# Designing a minibinder against a Corynebacterium YlxR domain protein

The target was a YlxR domain-containing protein from Corynebacterium, and the binder was a helical miniprotein of 65 residues.

Target sequence: MSEGTCTSVPSQGPVRTCIASRRTLPVQRLLRCVAVRDGDGADATVRVVPDPRRRLPGRGAWITPTVEAYETAVQRRAFARALHVPADADTQLVLEHIGAAKEKETDY

Starting binder sequence: PMTVKDILRLYKESGMDQDEFYDRFDELYPEYAKELELFDRTTEATMKANGVESAEEAIKILLLQ

The predicted pose of the binder on its target:
């Protein structure tokens, strides 16, 4: 029997649901993404950008930082749904961020 | 009617982080969704106009107005 001192995994901060897997995870395991408008008026475009420091305003879309989760989210338009933006929002910066982080992974 | 300035005060007084605040606001004040979008855009614009790196810095600037 585990000691009643509750040494369970600390979920010490906020949790969020990954838009790809639908699993609720600590924010430390997820990448926050936000929508940013480029340009003005009818020419405005919307880009989804990574917010690893959690500093940008607005609604957050939280995703497991893997290429698989990214591709699932794009296929299902989950970024657009979570961020309340048009489905044609450009998500490439998120993929680039995930790719850069993966270069530094040494567990394999 | 609820203004961006009202939302700004609600956010400051809530003590919540942004994602908690947006979720709570949607739950309590869905009729003001347009005003929440304007709050979001105003914060973004303030970040860009003042060259600050975070929404929290922009909110501090807005609260001084």
């Amino acid at each position: 029997m585990s000691e009643g001192t509750c040494t369970s995994v600390p979920s010490q901060g906020p949790v969020r649901t990954c838009i790809a897997s639908r699993r609720t995870l600590p924010v430390q395991r997820l990448l926050r993404c936000v929508a940013v408008r480029d340009g003005d008026g009818a020419d405005a475009t919307v880009r989804v950008v990574p917010d690893p420091r959690r500093r940008l305003p607005g609604r957050g879309a939280w995703i497991t930082p893997t290429v698989e989760a990214y591709e699932t989210a794009v296929q299902r338009r989950a970024f657009a749904r979570a961020l309340h933006v048009p489905a044609d929002a450009d998500t490439q910066l998120v993929l680039e961020h995930i790719g850069a982080a993966k270069e530094k992974e040494t567990d394999y | 009617p609820m203004t961006v300035k009202d939302i700004l005060r609600l956010y400051k007084e809530s003590g919540m982080d942004q994602d908690e605040f947006y979720d709570r606001f949607d739950e309590l004040y869905p009729e003001y969704a347009k005003e929440l979008e304007l709050f979001d855009r105003t914060t973004e614009a303030t970040m860009k106009a003042n060259g600050v790196e975070s929404a929290e810095e922009a909110i501090k600037i807005l609260l001084l107005q």

The site on the target centred on a loop running from Arg55 to Gly60, together with strand residues including Arg16, Arg32, Arg37 and Trp62. No binding was measured for this page; every structure and outcome is a computed prediction. Each design was made from, and compared with, the best one so far, called the incumbent.

## E44M

With mutation E44M, predicted binding improved relative to the starting design. Glu44, in the binder's third helix, had only grazed target Val36 and Pro57, whereas Met44 rested against Pro57. A flexible nonpolar side chain probably suited the proline ring better than a carboxylate did. The mutation was kept.

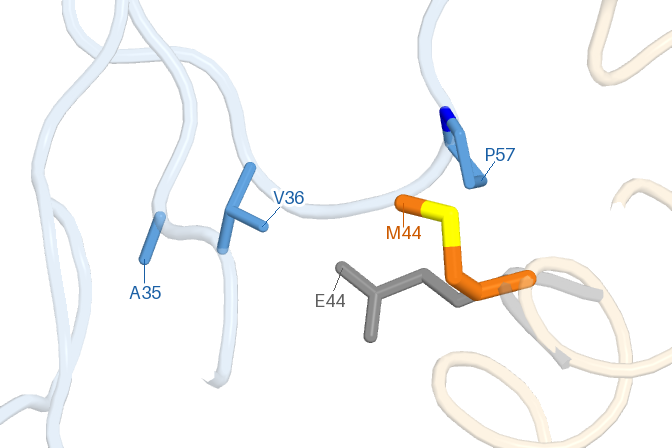
E44M beside target Ala35, Val36 and Pro57, with the old side chain in gray, the new one in orange and target residues in blue. These views use one predicted model apiece and draw its polar contacts as dashes; the discussion ignores those that don't recur across predictions.

## S54T

The S54T variant was predicted to be a better binder than the incumbent. This binder loop position lay against target Arg55 both before and after, so the contacts did not explain the gain. Threonine's extra methyl group may have improved the fit or steadied the loop. Thr54 was carried forward.

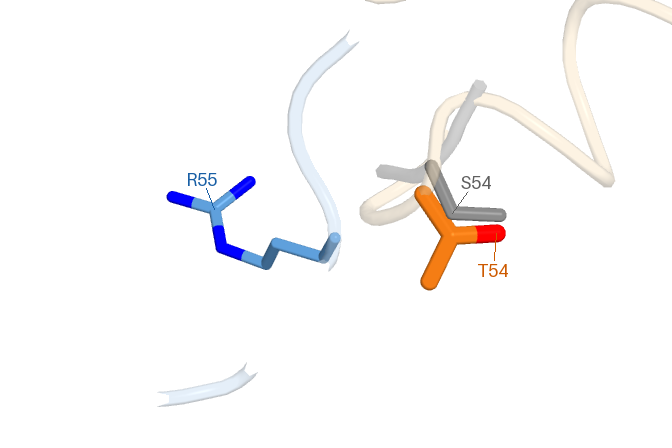
S54T with target Arg55.

## L36M

The L36M variant was predicted to bind far less tightly than the incumbent. Leu36, in the binder's third helix, had merely brushed target Arg59, and Met36 made no lasting contact. So small a change at the interface did not account for the loss, although the branched leucine may have supported the binder's own fold. Leu36 stayed.

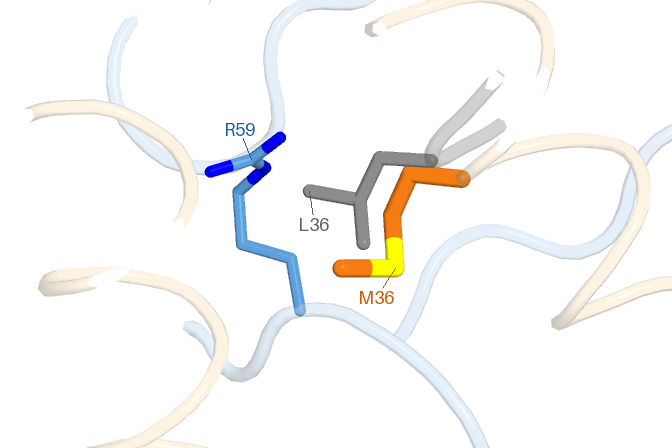
L36M with target Arg59.

## D26N

Versus the incumbent, D26N was modelled to bind far worse. Asp26, in the binder's second helix, had formed a salt bridge with target Arg59, and the variant could not be placed reliably on the target. Asparagine is nearly the same size as aspartate but neutral, which suggested that the charge mattered. The mutation was dropped.

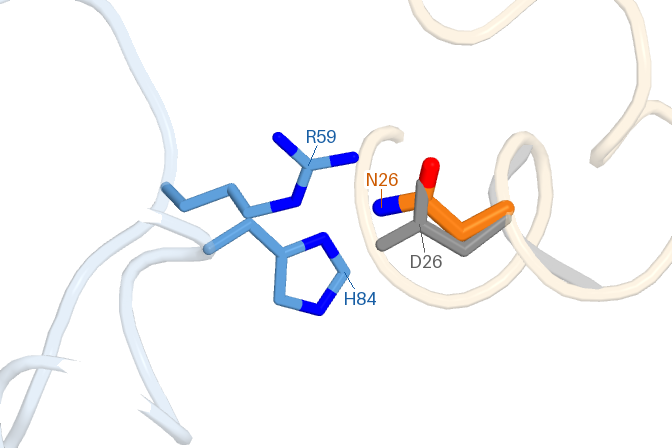
D26N near target Arg59 and His84, with the variant laid onto the earlier design's pose.

## D40A, R41E, M47D and E53A

Together, D40A, R41E, M47D and E53A made predicted binding much weaker. In the incumbent, binder Asp40 and Arg41 had been marginal contacts, Met47 had leaned on target Pro57, and Glu53 had shared a backbone hydrogen bond with target Arg55. No dependable bound structure emerged for the variant. Placing a charge beside the proline ring was one plausible cost, but no single mutation could be blamed. All four were discarded.

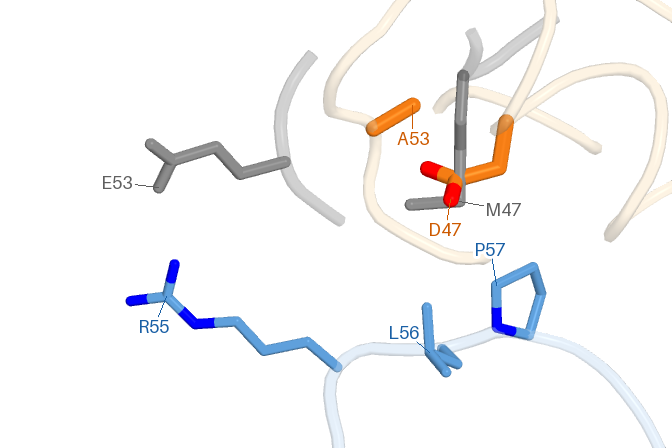
M47D and E53A with target Arg55, Leu56 and Pro57.

## D40T

Given D40T, predicted binding rose. Binder Asp40 had only skimmed target Pro57 and Gly58, while Thr40 settled against Pro57, probably helped by its methyl group and lack of charge. Elsewhere, binder Gln18 gained a hydrogen bond to the backbone of target Leu56, and binder Asp26 came up against target His84. This design became the incumbent.

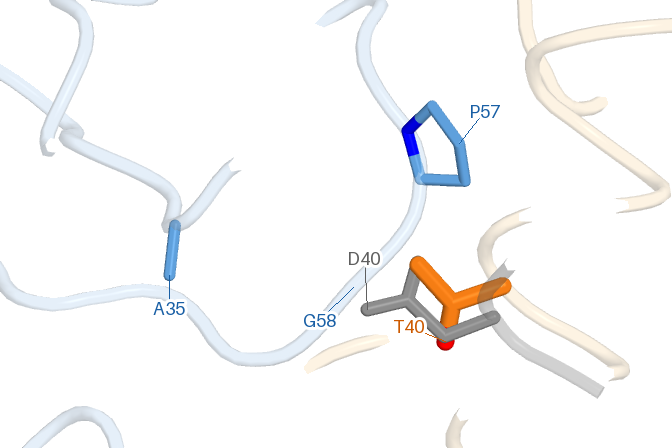
D40T with target Ala35, Pro57 and Gly58.

## P1S, Q18I, L28E and T43I

With mutations P1S, Q18I, L28E and T43I, predicted binding improved. Binder positions 1 and 28 had no persistent target contact before or after. Ile18 gave up glutamine's hydrogen bonds to the backbone of target Leu56 and Gly58 but still touched Pro57, as did Ile43 in place of threonine. Binder Tyr22 gained a hydrogen bond to the Gly58 backbone, and binder Met47 drew away from Pro57.

A more hydrophobic surround for the proline may have outweighed the lost bonds, though no mutation was tested alone. All four were carried forward.

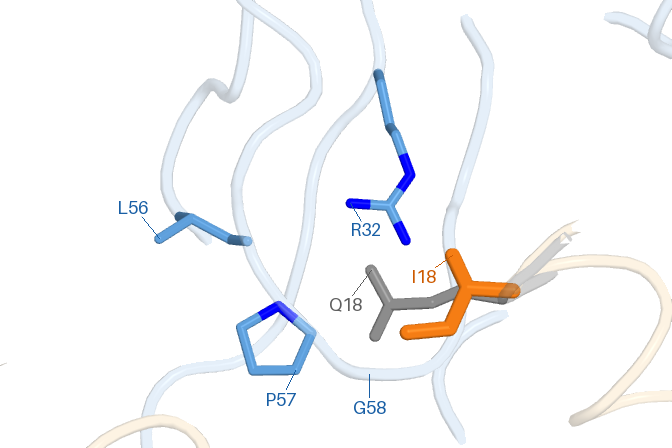
Q18I with target Arg32, Leu56, Pro57 and Gly58.

## D19E, R41S, M44G and A55E

The variant carrying D19E, R41S, M44G and A55E was predicted to be a far worse binder, and its position on the target was uncertain. Binder Asp19 had formed salt bridges with target Arg16 and Arg32, plus hydrogen bonds to Trp62 and the Gly60 backbone. Glutamate kept the charge but may have been too long for that network.

Binder Met44 and Ala55 had both touched target Pro57, and binder Arg41 had hydrogen-bonded to the backbone of target Gly39, so the cause could not be isolated. The incumbent stood.

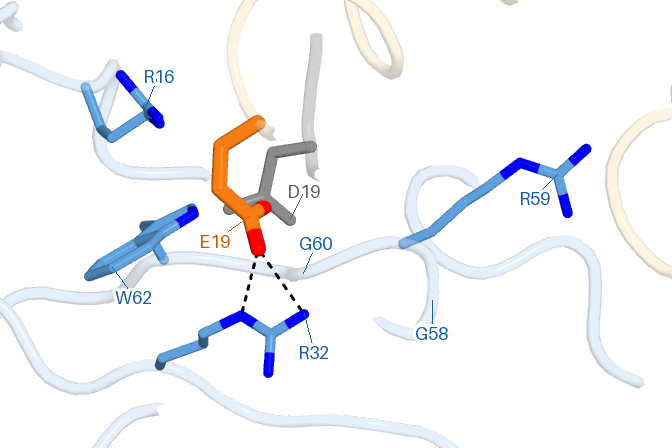
D19E with target Arg16, Arg32, Gly58, Arg59, Gly60 and Trp62.

## D26L

The D26L variant was expected to bind far less tightly than the incumbent. Leucine kept neither aspartate's salt bridge with target Arg59 nor its contact with target His84, and binder Arg41 lost its bond to target Gly39. Binder Asp23 paired with Arg59 instead, apparently without making up the loss. Asp26 was retained.

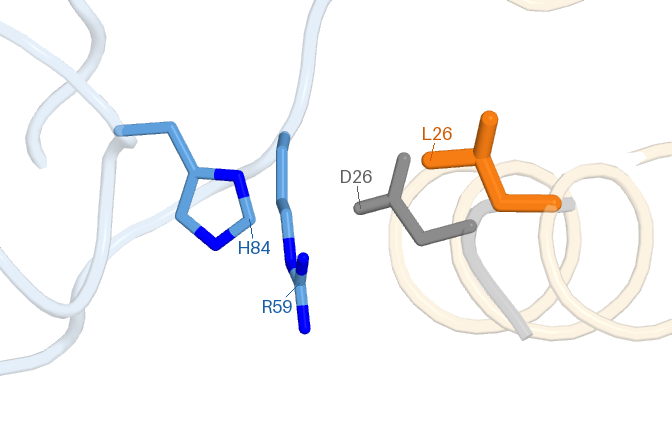
D26L with target Arg59 and His84.

## A55S

Versus the incumbent, A55S was predicted to bind about equally well. Ser55, in the binder's fourth helix, preserved alanine's backbone-to-backbone hydrogen bond with target Arg55 and its contact with target Pro57. It added another hydrogen bond to the Arg55 backbone, which perhaps only repaid the cost of taking a hydroxyl out of water. Ala55 stayed.

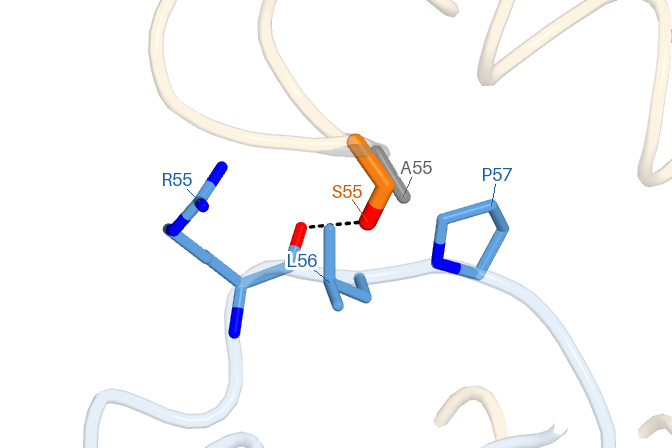
A55S with target Arg55, Leu56 and Pro57.

## S1G, I18T, E35A and T54S

Combining S1G, I18T, E35A and T54S made predicted binding weaker. Binder positions 1 and 35 stayed clear of the target. Thr18 touched target Gly58 where isoleucine had touched Pro57, Ser54 still met target Arg55, and binder Arg41 lost its bond to target Gly39. Reduced cover of the proline and the reversal of the favorable S54T could each have contributed. None was kept.

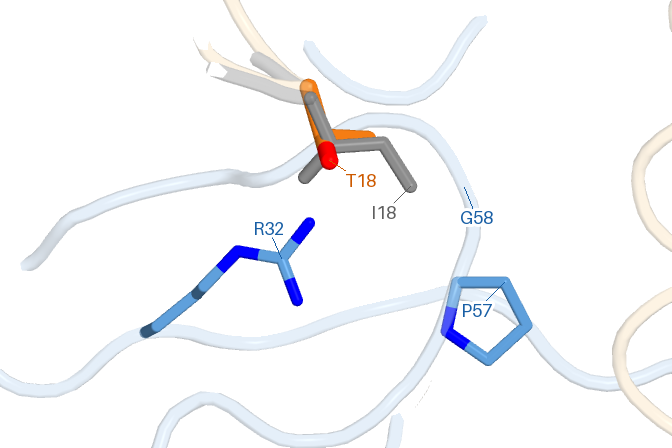
I18T with target Arg32, Pro57 and Gly58.

## I18W, D19L, M47I and E53Y

Given I18W, D19L, M47I and E53Y, predicted binding dropped sharply, and no trustworthy complex was obtained. Leucine could not supply binder Asp19's salt bridges or side-chain hydrogen bonds, and tyrosine could not replace binder Glu53's salt bridge with target Arg53. Tryptophan may also have crowded target Pro57, whereas binder Met47 had been only a fringe contact. The individual effects could not be separated, and the set was dropped.

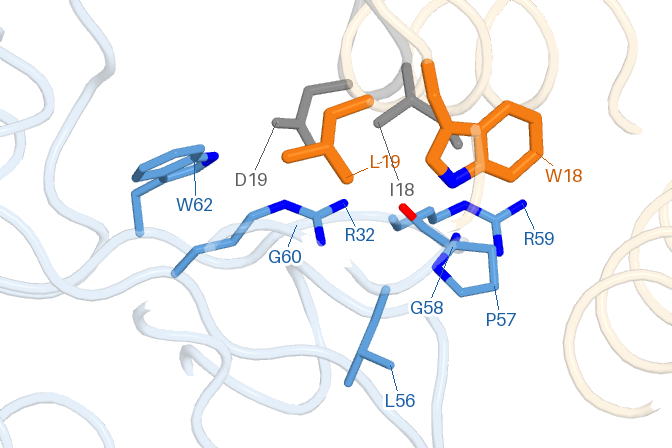
D19L and I18W near target Arg32, the Leu56 to Gly60 stretch and Trp62, with the variant laid onto the earlier design's pose.

## E37Q

With mutation E37Q, predicted binding was essentially unchanged. Glu37, in the binder's third helix, had formed a salt bridge with target Arg37. Glutamine lost touch with the target, while binder Met44 gained a contact with target Val36. Either the bridge was worth little or the new contact offset it. The incumbent kept Glu37.

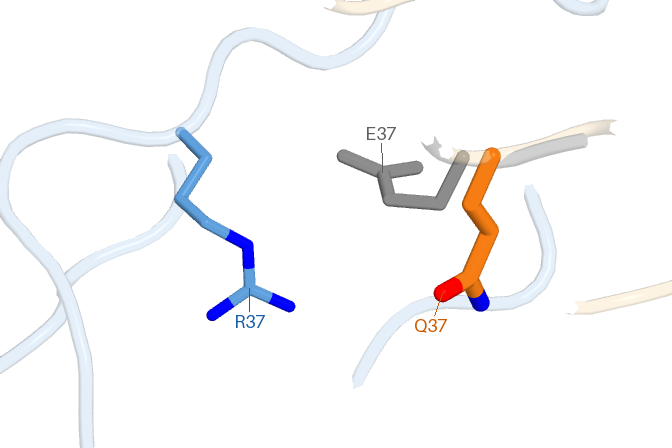
E37Q with target Arg37.

## D26Q

The D26Q variant was predicted to be a much worse binder than the incumbent. Glutamine hydrogen-bonded to target Arg59, but the salt bridge and the contact with target His84 were gone. As with asparagine and leucine, a neutral side chain seemed a poor substitute for the carboxylate. Asp26 remained.

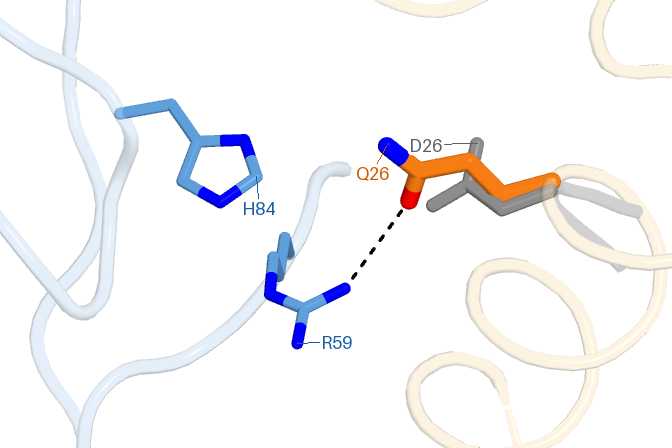
D26Q with target Arg59 and His84, with the old binder laid onto the new pose.

## Y22S, D26T, M47W and A55V

The variant with Y22S, D26T, M47W and A55V was modelled to bind less tightly. Binder Ser22 kept tyrosine's links to target Gly58 but not to Arg59, which Thr26 touched without a salt bridge. Binder Trp47 lay against target Leu56 and Pro57, while Val55 lost alanine's backbone bond to target Arg55 and its Pro57 contact.

Elsewhere, binder Ile18 gained contacts, but Asp17 lost its salt bridge with target Arg16, and Asp19 lost its bonds to target Arg32 and Gly60. The added nonpolar contact apparently did not cover these losses. None of the mutations was kept.

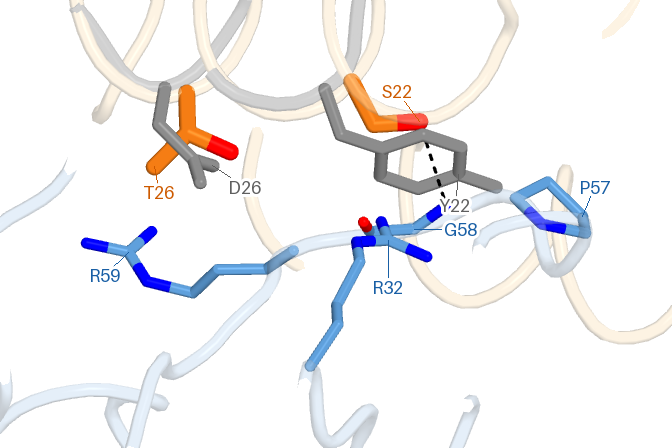
Y22S and D26T with target Arg32, Pro57, Gly58 and Arg59, with the old binder laid onto the new pose.

## Y22N

Versus the incumbent, Y22N was predicted to bind worse. Binder Asn22 still touched target Gly58 but lost tyrosine's hydrogen bond to it and the contact with Arg59. Binder Asp17 and Asp19 lost the same bonds as in the Ser22 design, suggesting that the aromatic ring helped seat the whole second helix. Tyr22 was retained.

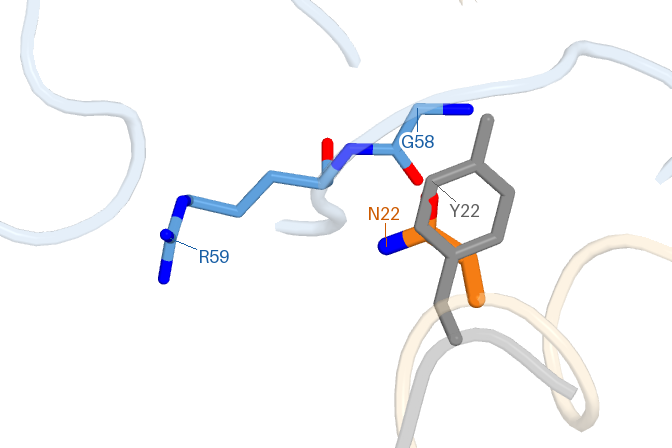
Y22N with target Gly58 and Arg59, with the old binder laid onto the new pose.

## The final design and what the target favored

The best design overall carried P1S, Q18I, L28E, D40T, T43I, E44M and S54T. It was predicted to bind far better than the starting design, with a confidently modelled interface.

Final binder sequence: SMTVKDILRLYKESGMDIDEFYDRFDEEYPEYAKELELFTRTIMATMKANGVETAEEAIKILLLQ

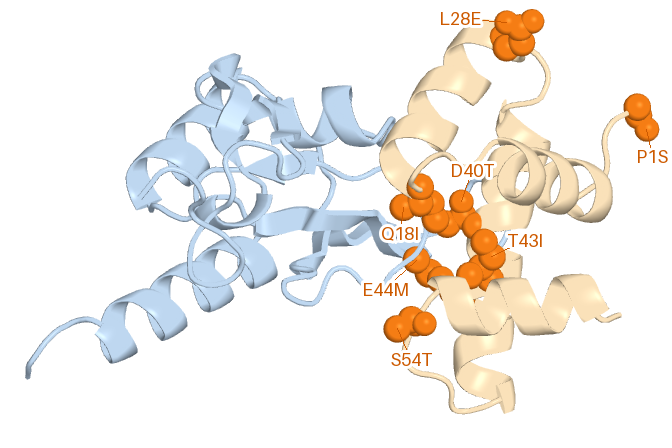
The whole final complex, with the target in pale blue, the binder in pale orange and side chains that differ from the start as orange spheres.

The predictions favored uncharged, largely hydrophobic side chains around target Pro57, supplied by binder Ile18, Thr40, Ile43 and Met44. Beside them, they favored acids facing the target's arginines: Asp26 at Arg59, and Asp19 at Arg16 and Arg32, although Asp19 was only ever changed alongside other residues. The acid at binder position 37 appeared dispensable.

They also favored tyrosine at binder position 22, against target Gly58 and Arg59, and threonine at 54, against target Arg55. A small residue at binder position 55, alanine or serine, preserved the backbone bond to Arg55. The changes to avoid, on these predictions, were neutralizing Asp26, shrinking Tyr22, exchanging Leu36 for methionine and, less certainly, disturbing Asp19 or placing acids against target Pro57.